Designing a minibinder against tRNA 2-selenouridine synthase

The target is tRNA 2-selenouridine synthase from Gammaproteobacteria.

Target sequence: MSELTQIAAADFSRLFAENIPLIDTRAPVEFTQGAFPNADSLPLMSDDQRTLVGTCYKNHGQQAAINLGHKLLQESGKQQRVDGWIKFIKKHPNGAIYCFRGGLRSQISQQWIFDKSGIDYPRITGGYKALRRFLLDETDRIMGQITPIIIGGQTGCGKTLLLDKLQNKIDLEALANHRGSAFGNTTTKQPTQINFENSLAIALIKQQKSVLLFEDEGANVGTVHIPKCVQAKTAGAKLILLEATLEQRLEVSMDAYVVNMQKDFKAQDGENGFDNFANYWLESLQKIQKRLGLERYKSLLIMVNDALTRYQKQGDNSGFYPVIETLLIDYYDPMYDYQIQKKMDRVVFKGDSDAILHYLKDKVK

Starting binder sequence: MAKNLEINVTFPSDERAIIYVRNEYLEGSAEVFKENGKFVAELGVLDETEKRRLGPYDTLEEAVTAGIKAFIEIAEERE

Computed backbone of the complex, before any changes:
Amino acid sequence: MSELTQIAAADFSRLFAENIPLIDTRAPVEFTQGAFPNADSLPLMSDDQRTLVGTCYKNHGQQAAINLGHKLLQESGKQQRVDGWIKFIKKHPNGAIYCFRGGLRSQISQQWIFDKSGIDYPRITGGYKALRRFLLDETDRIMGQITPIIIGGQTGCGKTLLLDKLQNKIDLEALANHRGSAFGNTTTKQPTQINFENSLAIALIKQQKSVLLFEDEGANVGTVHIPKCVQAKTAGAKLILLEATLEQRLEVSMDAYVVNMQKDFKAQDGENGFDNFANYWLESLQKIQKRLGLERYKSLLIMVNDALTRYQKQGDNSGFYPVIETLLIDYYDPMYDYQIQKKMDRVVFKGDSDAILHYLKDKVK
Amino acid sequence: MAKNLEINVTFPSDERAIIYVRNEYLEGSAEVFKENGKFVAELGVLDETEKRRLGPYDTLEEAVTAGIKAFIEIAEERE
């Protein structure tokens, strides 16, 4: 019998650049800890079965673990697993399948698919671990080769809106699912560190240009850490400052933190949406209580509660304008001014969105 | 001694921490959180399905320290 097809490291760059669909046969908890954005969790074993096999491996060695695995799979609905994989394959005929190290789990899954359907669906040589290593190495390699430019600016200046108009960018906040401040959470959880790093690597692989634009970020974005190679490469990079009037910054902030957040909570949580939106504001404000000081925190808390009541009862969000203005002027702008003074020698251009887009036409090739 | 173990800790709040570790032999993460007035750490290792639970501890810092020490031991066992 001929050995079934494998996809080796020479094809990994294409695999990620083209979003080639993947079947992840690892246990559900393994997938949750870290996986690839182009992978679907279609496990060979449940978490409980994988635990039993893992314990058996530790206590009785590899052959005993293999024997137990086969027994458990015969008892637990082999047919349903194979049918699920074949359904995926019919949707994605040019995909591949993997387990952790490219061993028996993916070989068994590949063989069962072939036995049922006649389809030789490729498995990944070295499995998850080889793909993960490849992405880590690609991040280091690509960051070593590109010229970064950093987009900075005061809170609410519209950096995200500007980045949305650019192709040669790495949007760290989008990859992290977090806007980089105490109010930075969205309605959904941030990725695991592994998922963040995998998505970052894939975004880098897809870039065609030698000059890449990044946001001005610290070492962390919420719960995720920016890789050291990214931090090192961007630390001395040229800086472009996005300028906006206070009025523009107020409108951008109202849209981002009030209008869109309330809309997103309602879409996600229905009748509980407004309460969850209110909790988001109250919890976010509490995160900065100590730095605001007791008097300012109490004043803002009263204003926020009033703004929330008006918004809930009357659909009137205008009570948030003075809250946001106070936060921008009294809290965020002094912090920004302190940080930007350390970087002034790196600034090569300042302007509004249109001016920066014009400036970049001559620099991004 | 765990060779070249990268350790990153982030603090989403005063009562939560996320530990991430990586080297040639180990990749894993832990969530540290408050439960019944005390702190616990739940550790996951990428190629394992069982989570390891540490605690309870009186402070967030004690729980984070315990989690880091546990990952160092796991990494050393795998070397």

All structures here are predicted, and every binding outcome is computed from them rather than measured.

1. Problem: If the N8Y+S29L mutant were made, would it be predicted to lose its grip on the target? Solution: No, its predicted grip tightens greatly. On the binder's first strand, Tyr8 gives up the hydrogen bond Asn8 made to target His225, but lies against both His225 and Lys228. On the third strand, Ser29 had no steady contact, whereas Leu29 rests on target Gln33 and Thr192. Binder Leu46 also gains contact with target Gln33 and Ile194. The larger side chains probably bury more surface, though their contributions cannot be separated. This mutant becomes the baseline.

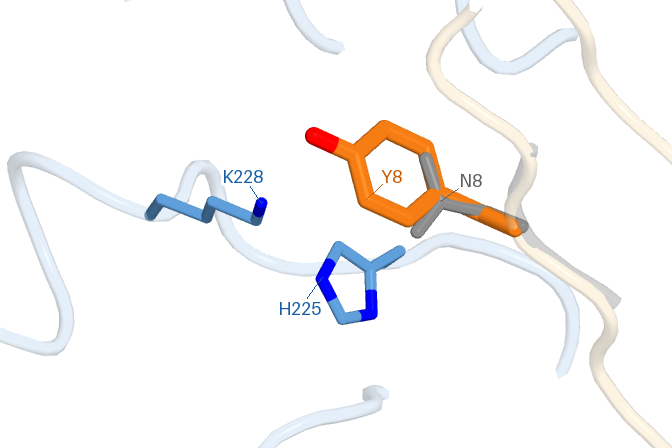
N8Y beside target His225 and Lys228, with the old side chain in gray, the new one in orange and target residues in blue. Dashes in these pictures mark polar contacts in a single prediction; only those that persist from model to model count as bonds in the text.

2. Problem: Up, down or flat: how does N4D affect predicted binding? Solution: Up. Neither Asn4 nor Asp4, in a loop near the binder's N-terminus, touches the target steadily, so the contacts do not explain the gain. Asp4 joins the baseline.

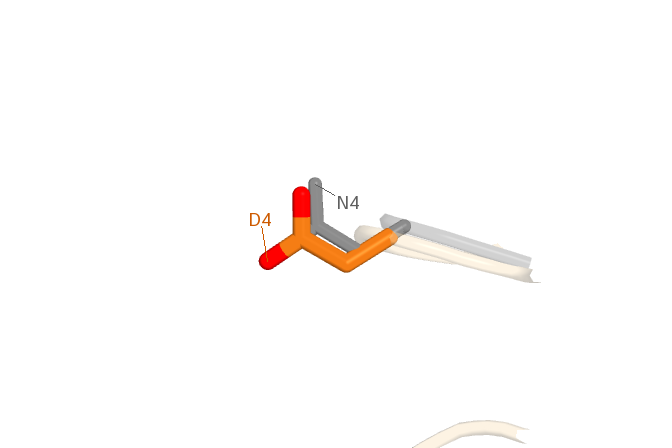
N4D, with no target residue close enough to be drawn.

3. Problem: True or false: relative to the baseline, D47M+T49L is expected to favor binding. Solution: False; it strongly disfavors binding in the model. Both substitutions lie in the binder loop after the fourth strand. Met47 keeps the contact with target Phe100 but loses the hydrogen bond from its backbone to target Arg50. Leu49 touches target Val29, Glu30, Arg50 and Thr51, but cannot make the hydrogen bond Thr49 had with Thr51. Binder Leu29, Leu46 and Glu50 each lose a contact too. Greasier side chains seem a poor exchange for this loop's hydrogen bonds, and the baseline stands.

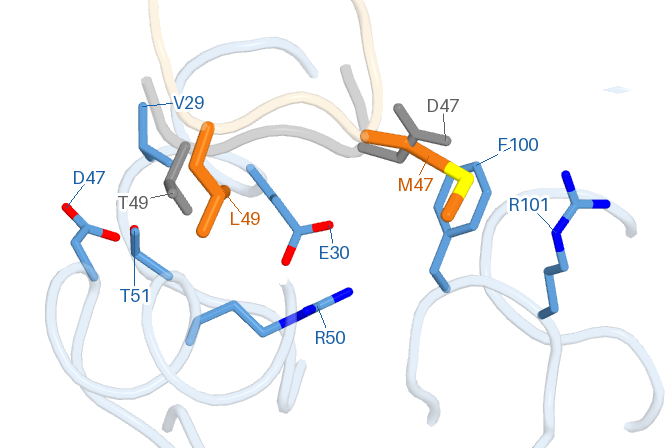
D47M+T49L among target residues including Val29, Arg50, Thr51 and Phe100.

4. Problem: What consequence does L29K+T49V have for predicted binding? Solution: It becomes weaker. Binder Lys29 holds neither of the contacts Leu29 made with target Gln33 and Thr192. Binder Val49, shaped like threonine but without its hydroxyl, sits against target Val29, Asp47 and Arg50 and loses the hydrogen bond to Thr51. Elsewhere, binder Tyr8 leaves target Lys228, and binder Glu27 comes near the like-charged target Glu197. Either substitution could be responsible, and neither is kept.

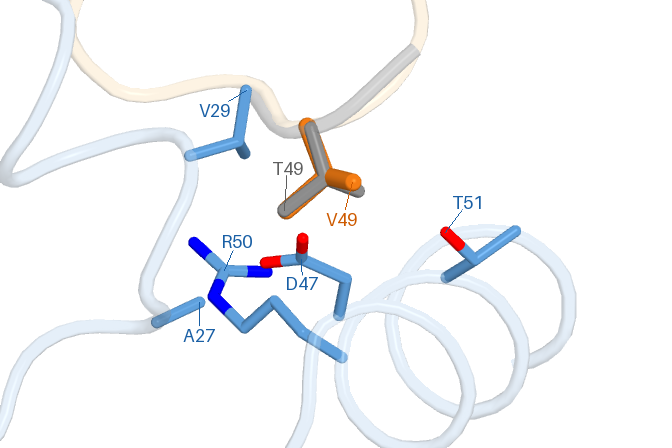
T49V with target Ala27, Val29, Asp47, Arg50 and Thr51.

5. Problem: Would the Y20M+E50Q mutant be expected to lose its grip? Solution: Yes, its modelled grip loosens greatly. On the binder's second strand, Met20 still covers target Gln193 and Ile194, but lacks the hydroxyl with which Tyr20 bonded to target Arg132. Binder Gln50 touches target Thr51 as Glu50 did, and binder Leu29 slips off target Gln33. The lost hydrogen bond is a plausible cause, although removing the charge at position 50 may also matter. The baseline is unchanged.

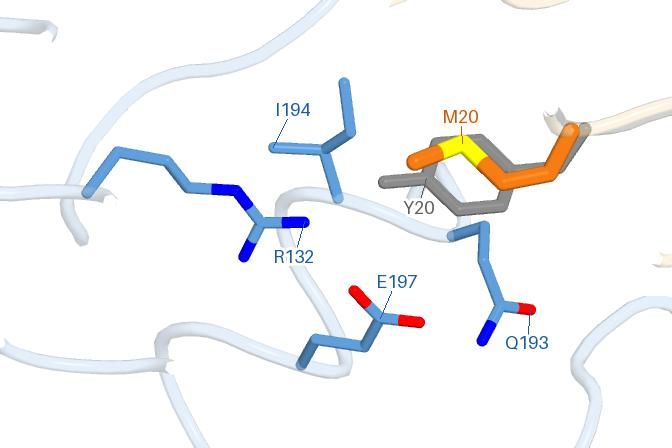
Y20M with target Arg132, Gln193, Ile194 and Glu197.

6. Problem: Does E27A send predicted binding up, down or leave it flat? Solution: Down, by a large margin. Glu27, on the binder's third strand, forms a salt bridge with target Arg132 and leans on target Ile194. Ala27 touches only target Gln193, and the binder adopts a different pose. This single substitution suggests that the long acidic side chain helps fix the binder's position. Glu27 stays.

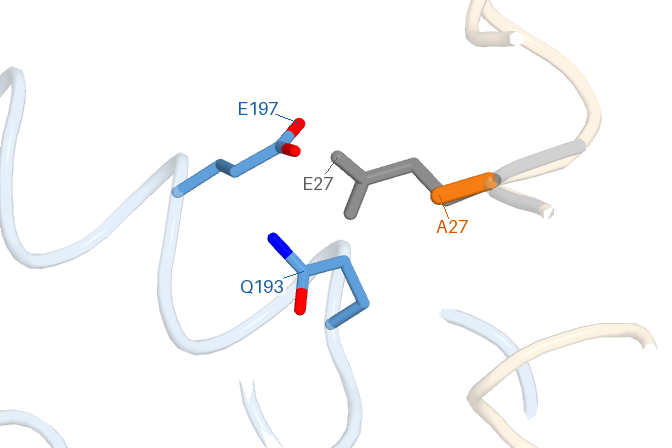
E27A near target Gln193 and Glu197, with the old binder laid onto the new pose.

7. Problem: True or false: the model favors E27G+E50I over the baseline. Solution: False; predicted binding is far weaker. Binder Gly27 has no side chain for a salt bridge and only grazes target Arg132, Gln193 and Ile194. Binder Ile50 loses the contact with target Thr51, and the pose again changes. Since removing the Glu27 side chain was already costly alone, this result says little about Ile50. Both substitutions are dropped.

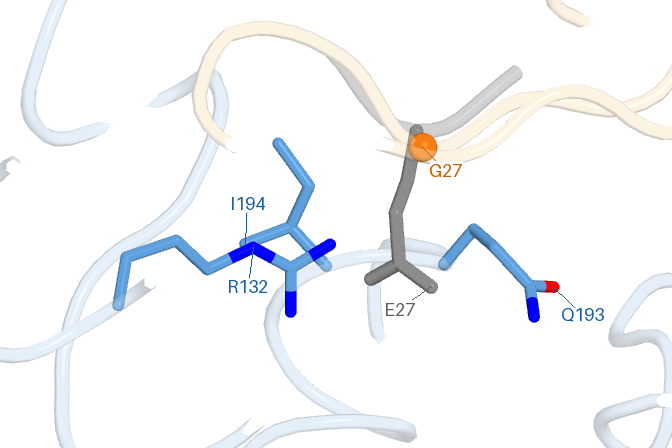
E27G near target Arg132, Gln193 and Ile194, with the old binder laid onto the new pose.

8. Problem: What does Y8L+E48L do to computed binding? Solution: It weakens it. Binder Leu8 keeps target His225 but no longer reaches Lys228. Binder loop position 48 only brushes target Val29, Glu30 and Gln33, whether it holds glutamate or leucine. The lost contact is the visible difference, but replacing a loop charge with a largely unburied hydrophobic group could equally be the cost. The baseline stands.

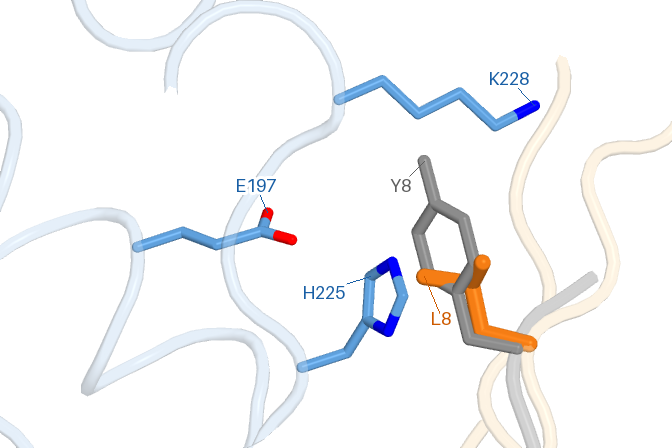
Y8L with target Glu197, His225 and Lys228.

9. Problem: If E6T+G44R were made, would the predicted grip loosen? Solution: No, it tightens. Position 6, on the binder's first strand, has no steady target contact before or after. On the fourth strand, Gly44 scarcely met target Gln33, while Arg44 extends across both Val29 and Gln33 of the target. Binder Tyr8 gains target Gln193, and the backbone of binder Val45 loses a hydrogen bond to Gln33. Arginine's reach is a likely contributor, though this pair alone cannot show it. Both substitutions enter the baseline.

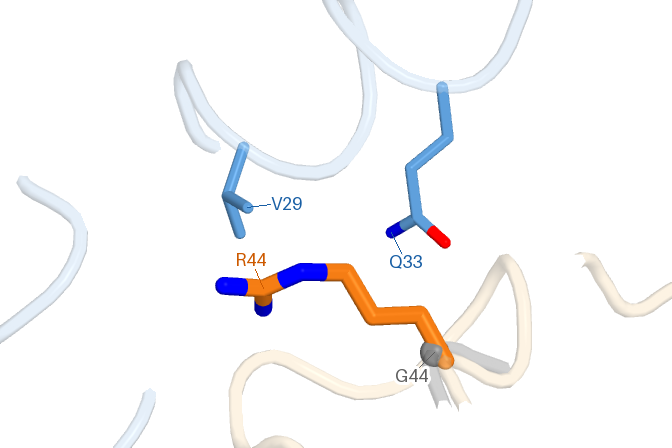
G44R with target Val29 and Gln33.

10. Problem: Up, down or flat: where does R44S take predicted binding? Solution: Down. Binder Ser44 still touches target Gln33 but falls short of target Val29. With nothing else substituted, this supports a contribution from Arg44, perhaps through its long aliphatic stem lying on the valine. Arg44 is retained.

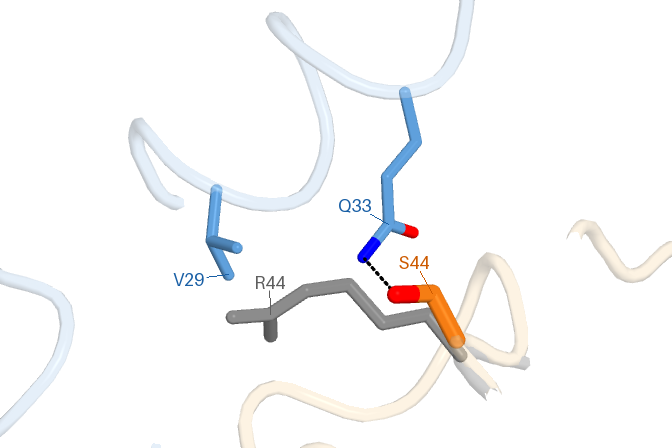
R44S with target Val29 and Gln33.

11. Problem: True or false: V45H would favor binding in the model. Solution: False; predicted binding is weaker. Both Val45 and His45, on the binder's fourth strand, make only glancing contact with target Gln33, so the contacts offer no explanation. Valine suits strands and may support the binder's own fold here. It stays in the baseline.

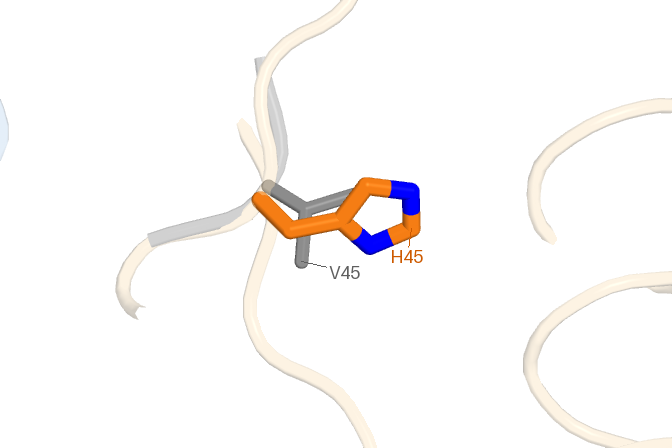
V45H, with no target residue close enough to be drawn.

12. Problem: What consequence does Y8S have for expected binding? Solution: Essentially none. Binder Ser8 keeps target His225 while giving up Gln193 and Lys228. The ring's extra contacts therefore appear dispensable in this baseline. That cautions against crediting Tyr8 for the gain in mutant 1, or blaming its removal for the loss in mutant 8. With no improvement, Tyr8 remains.

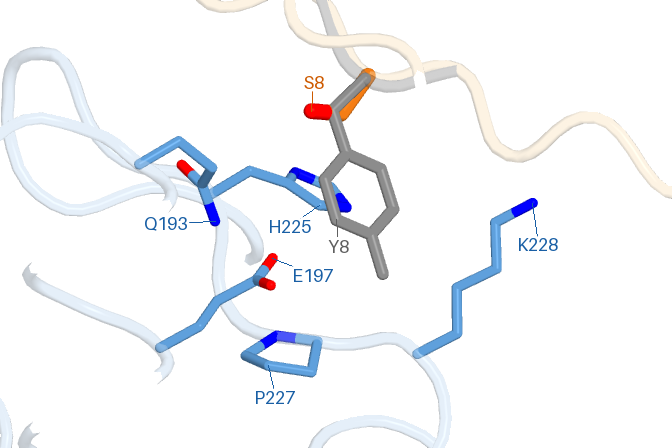
Y8S among target residues including Gln193, His225 and Lys228.

13. Problem: Would V45Y+E50P loosen the binder's modelled grip? Solution: Yes, greatly. Binder Tyr45 hardly touches target Gln33, just like valine, while binder Pro50 loses target Thr51. Next door, binder Thr49 comes away from target Val29 and Arg50, and the backbone of binder Glu24 loses its hydrogen bond to target Lys129. Proline's restricted backbone may distort the loop, but Tyr45 could share the blame. Neither is carried forward.

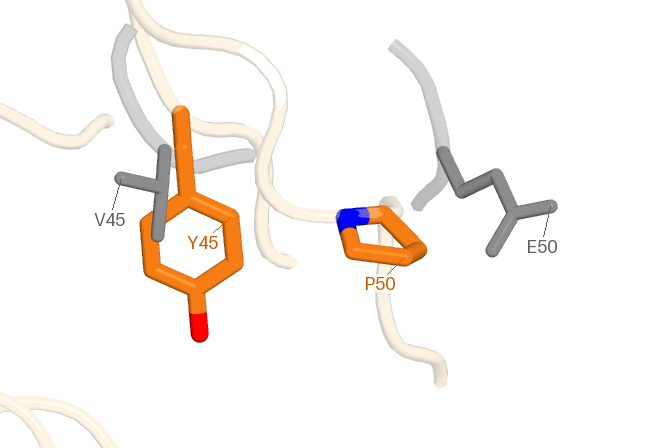
V45Y+E50P, with the old binder laid onto the new pose and no target residue close enough to be drawn.

14. Problem: Is predicted binding up, down or flat with V45Y+T49W? Solution: Sharply down. Binder Tyr45 again adds no real contact. Binder Trp49 lies against target Glu30, Arg50 and Gly54, abandoning target Val29 and the hydrogen bond to Thr51. Farther away, binder Thr10 loses target Val224 and His225, and binder Glu24 loses its bond to target Lys129. The bulky rings may unseat the binder, although neither is tested alone. The baseline stands.

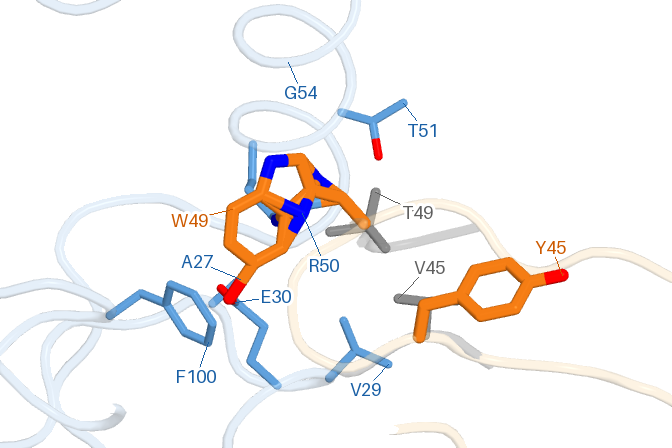
V45Y+T49W, with target residues including Val29, Glu30, Arg50, Thr51 and Gly54.

The best design overall is mutant 9, which carries N4D+E6T+N8Y+S29L+G44R. It has a confidently modelled interface and is predicted to bind far better than the starting binder.

Final binder sequence: MAKDLTIYVTFPSDERAIIYVRNEYLEGLAEVFKENGKFVAELRVLDETEKRRLGPYDTLEEAVTAGIKAFIEIAEERE

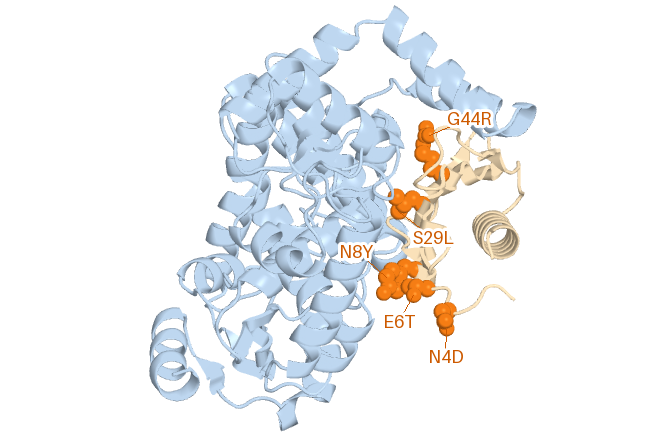
The whole final complex, with the target in pale blue, the binder in pale orange and the side chains that differ from the start as orange spheres.

For this target, the predictions favor an acidic side chain at binder position 27 to pair with target Arg132, the strongest lesson from any single substitution. Beside it they favor Tyr20, which bonds to the same arginine while covering target Gln193 and Ile194. Around target Gln33 they favor side chains with enough reach to pack: arginine at binder position 44, which also meets target Val29, and probably leucine at 29.

In the binder's loop, they favor keeping Asp47, a small hydroxyl-bearing Thr49 and Glu50 against target Phe100, Arg50 and Thr51, though these were only changed in pairs. Binder Leu46, against target Phe100, Tyr128 and Ile194, and binder Thr10, Pro12 and Ile18, against target Thr223, also carry the modelled interface but were never varied. Binder position 8 accepts tyrosine or serine, and Asp4 is favored for reasons the contacts do not reveal. The predictions argue against stripping the side chain from position 27, replacing Val45 with a ring, or trading the loop's polar residues for hydrophobic ones or proline.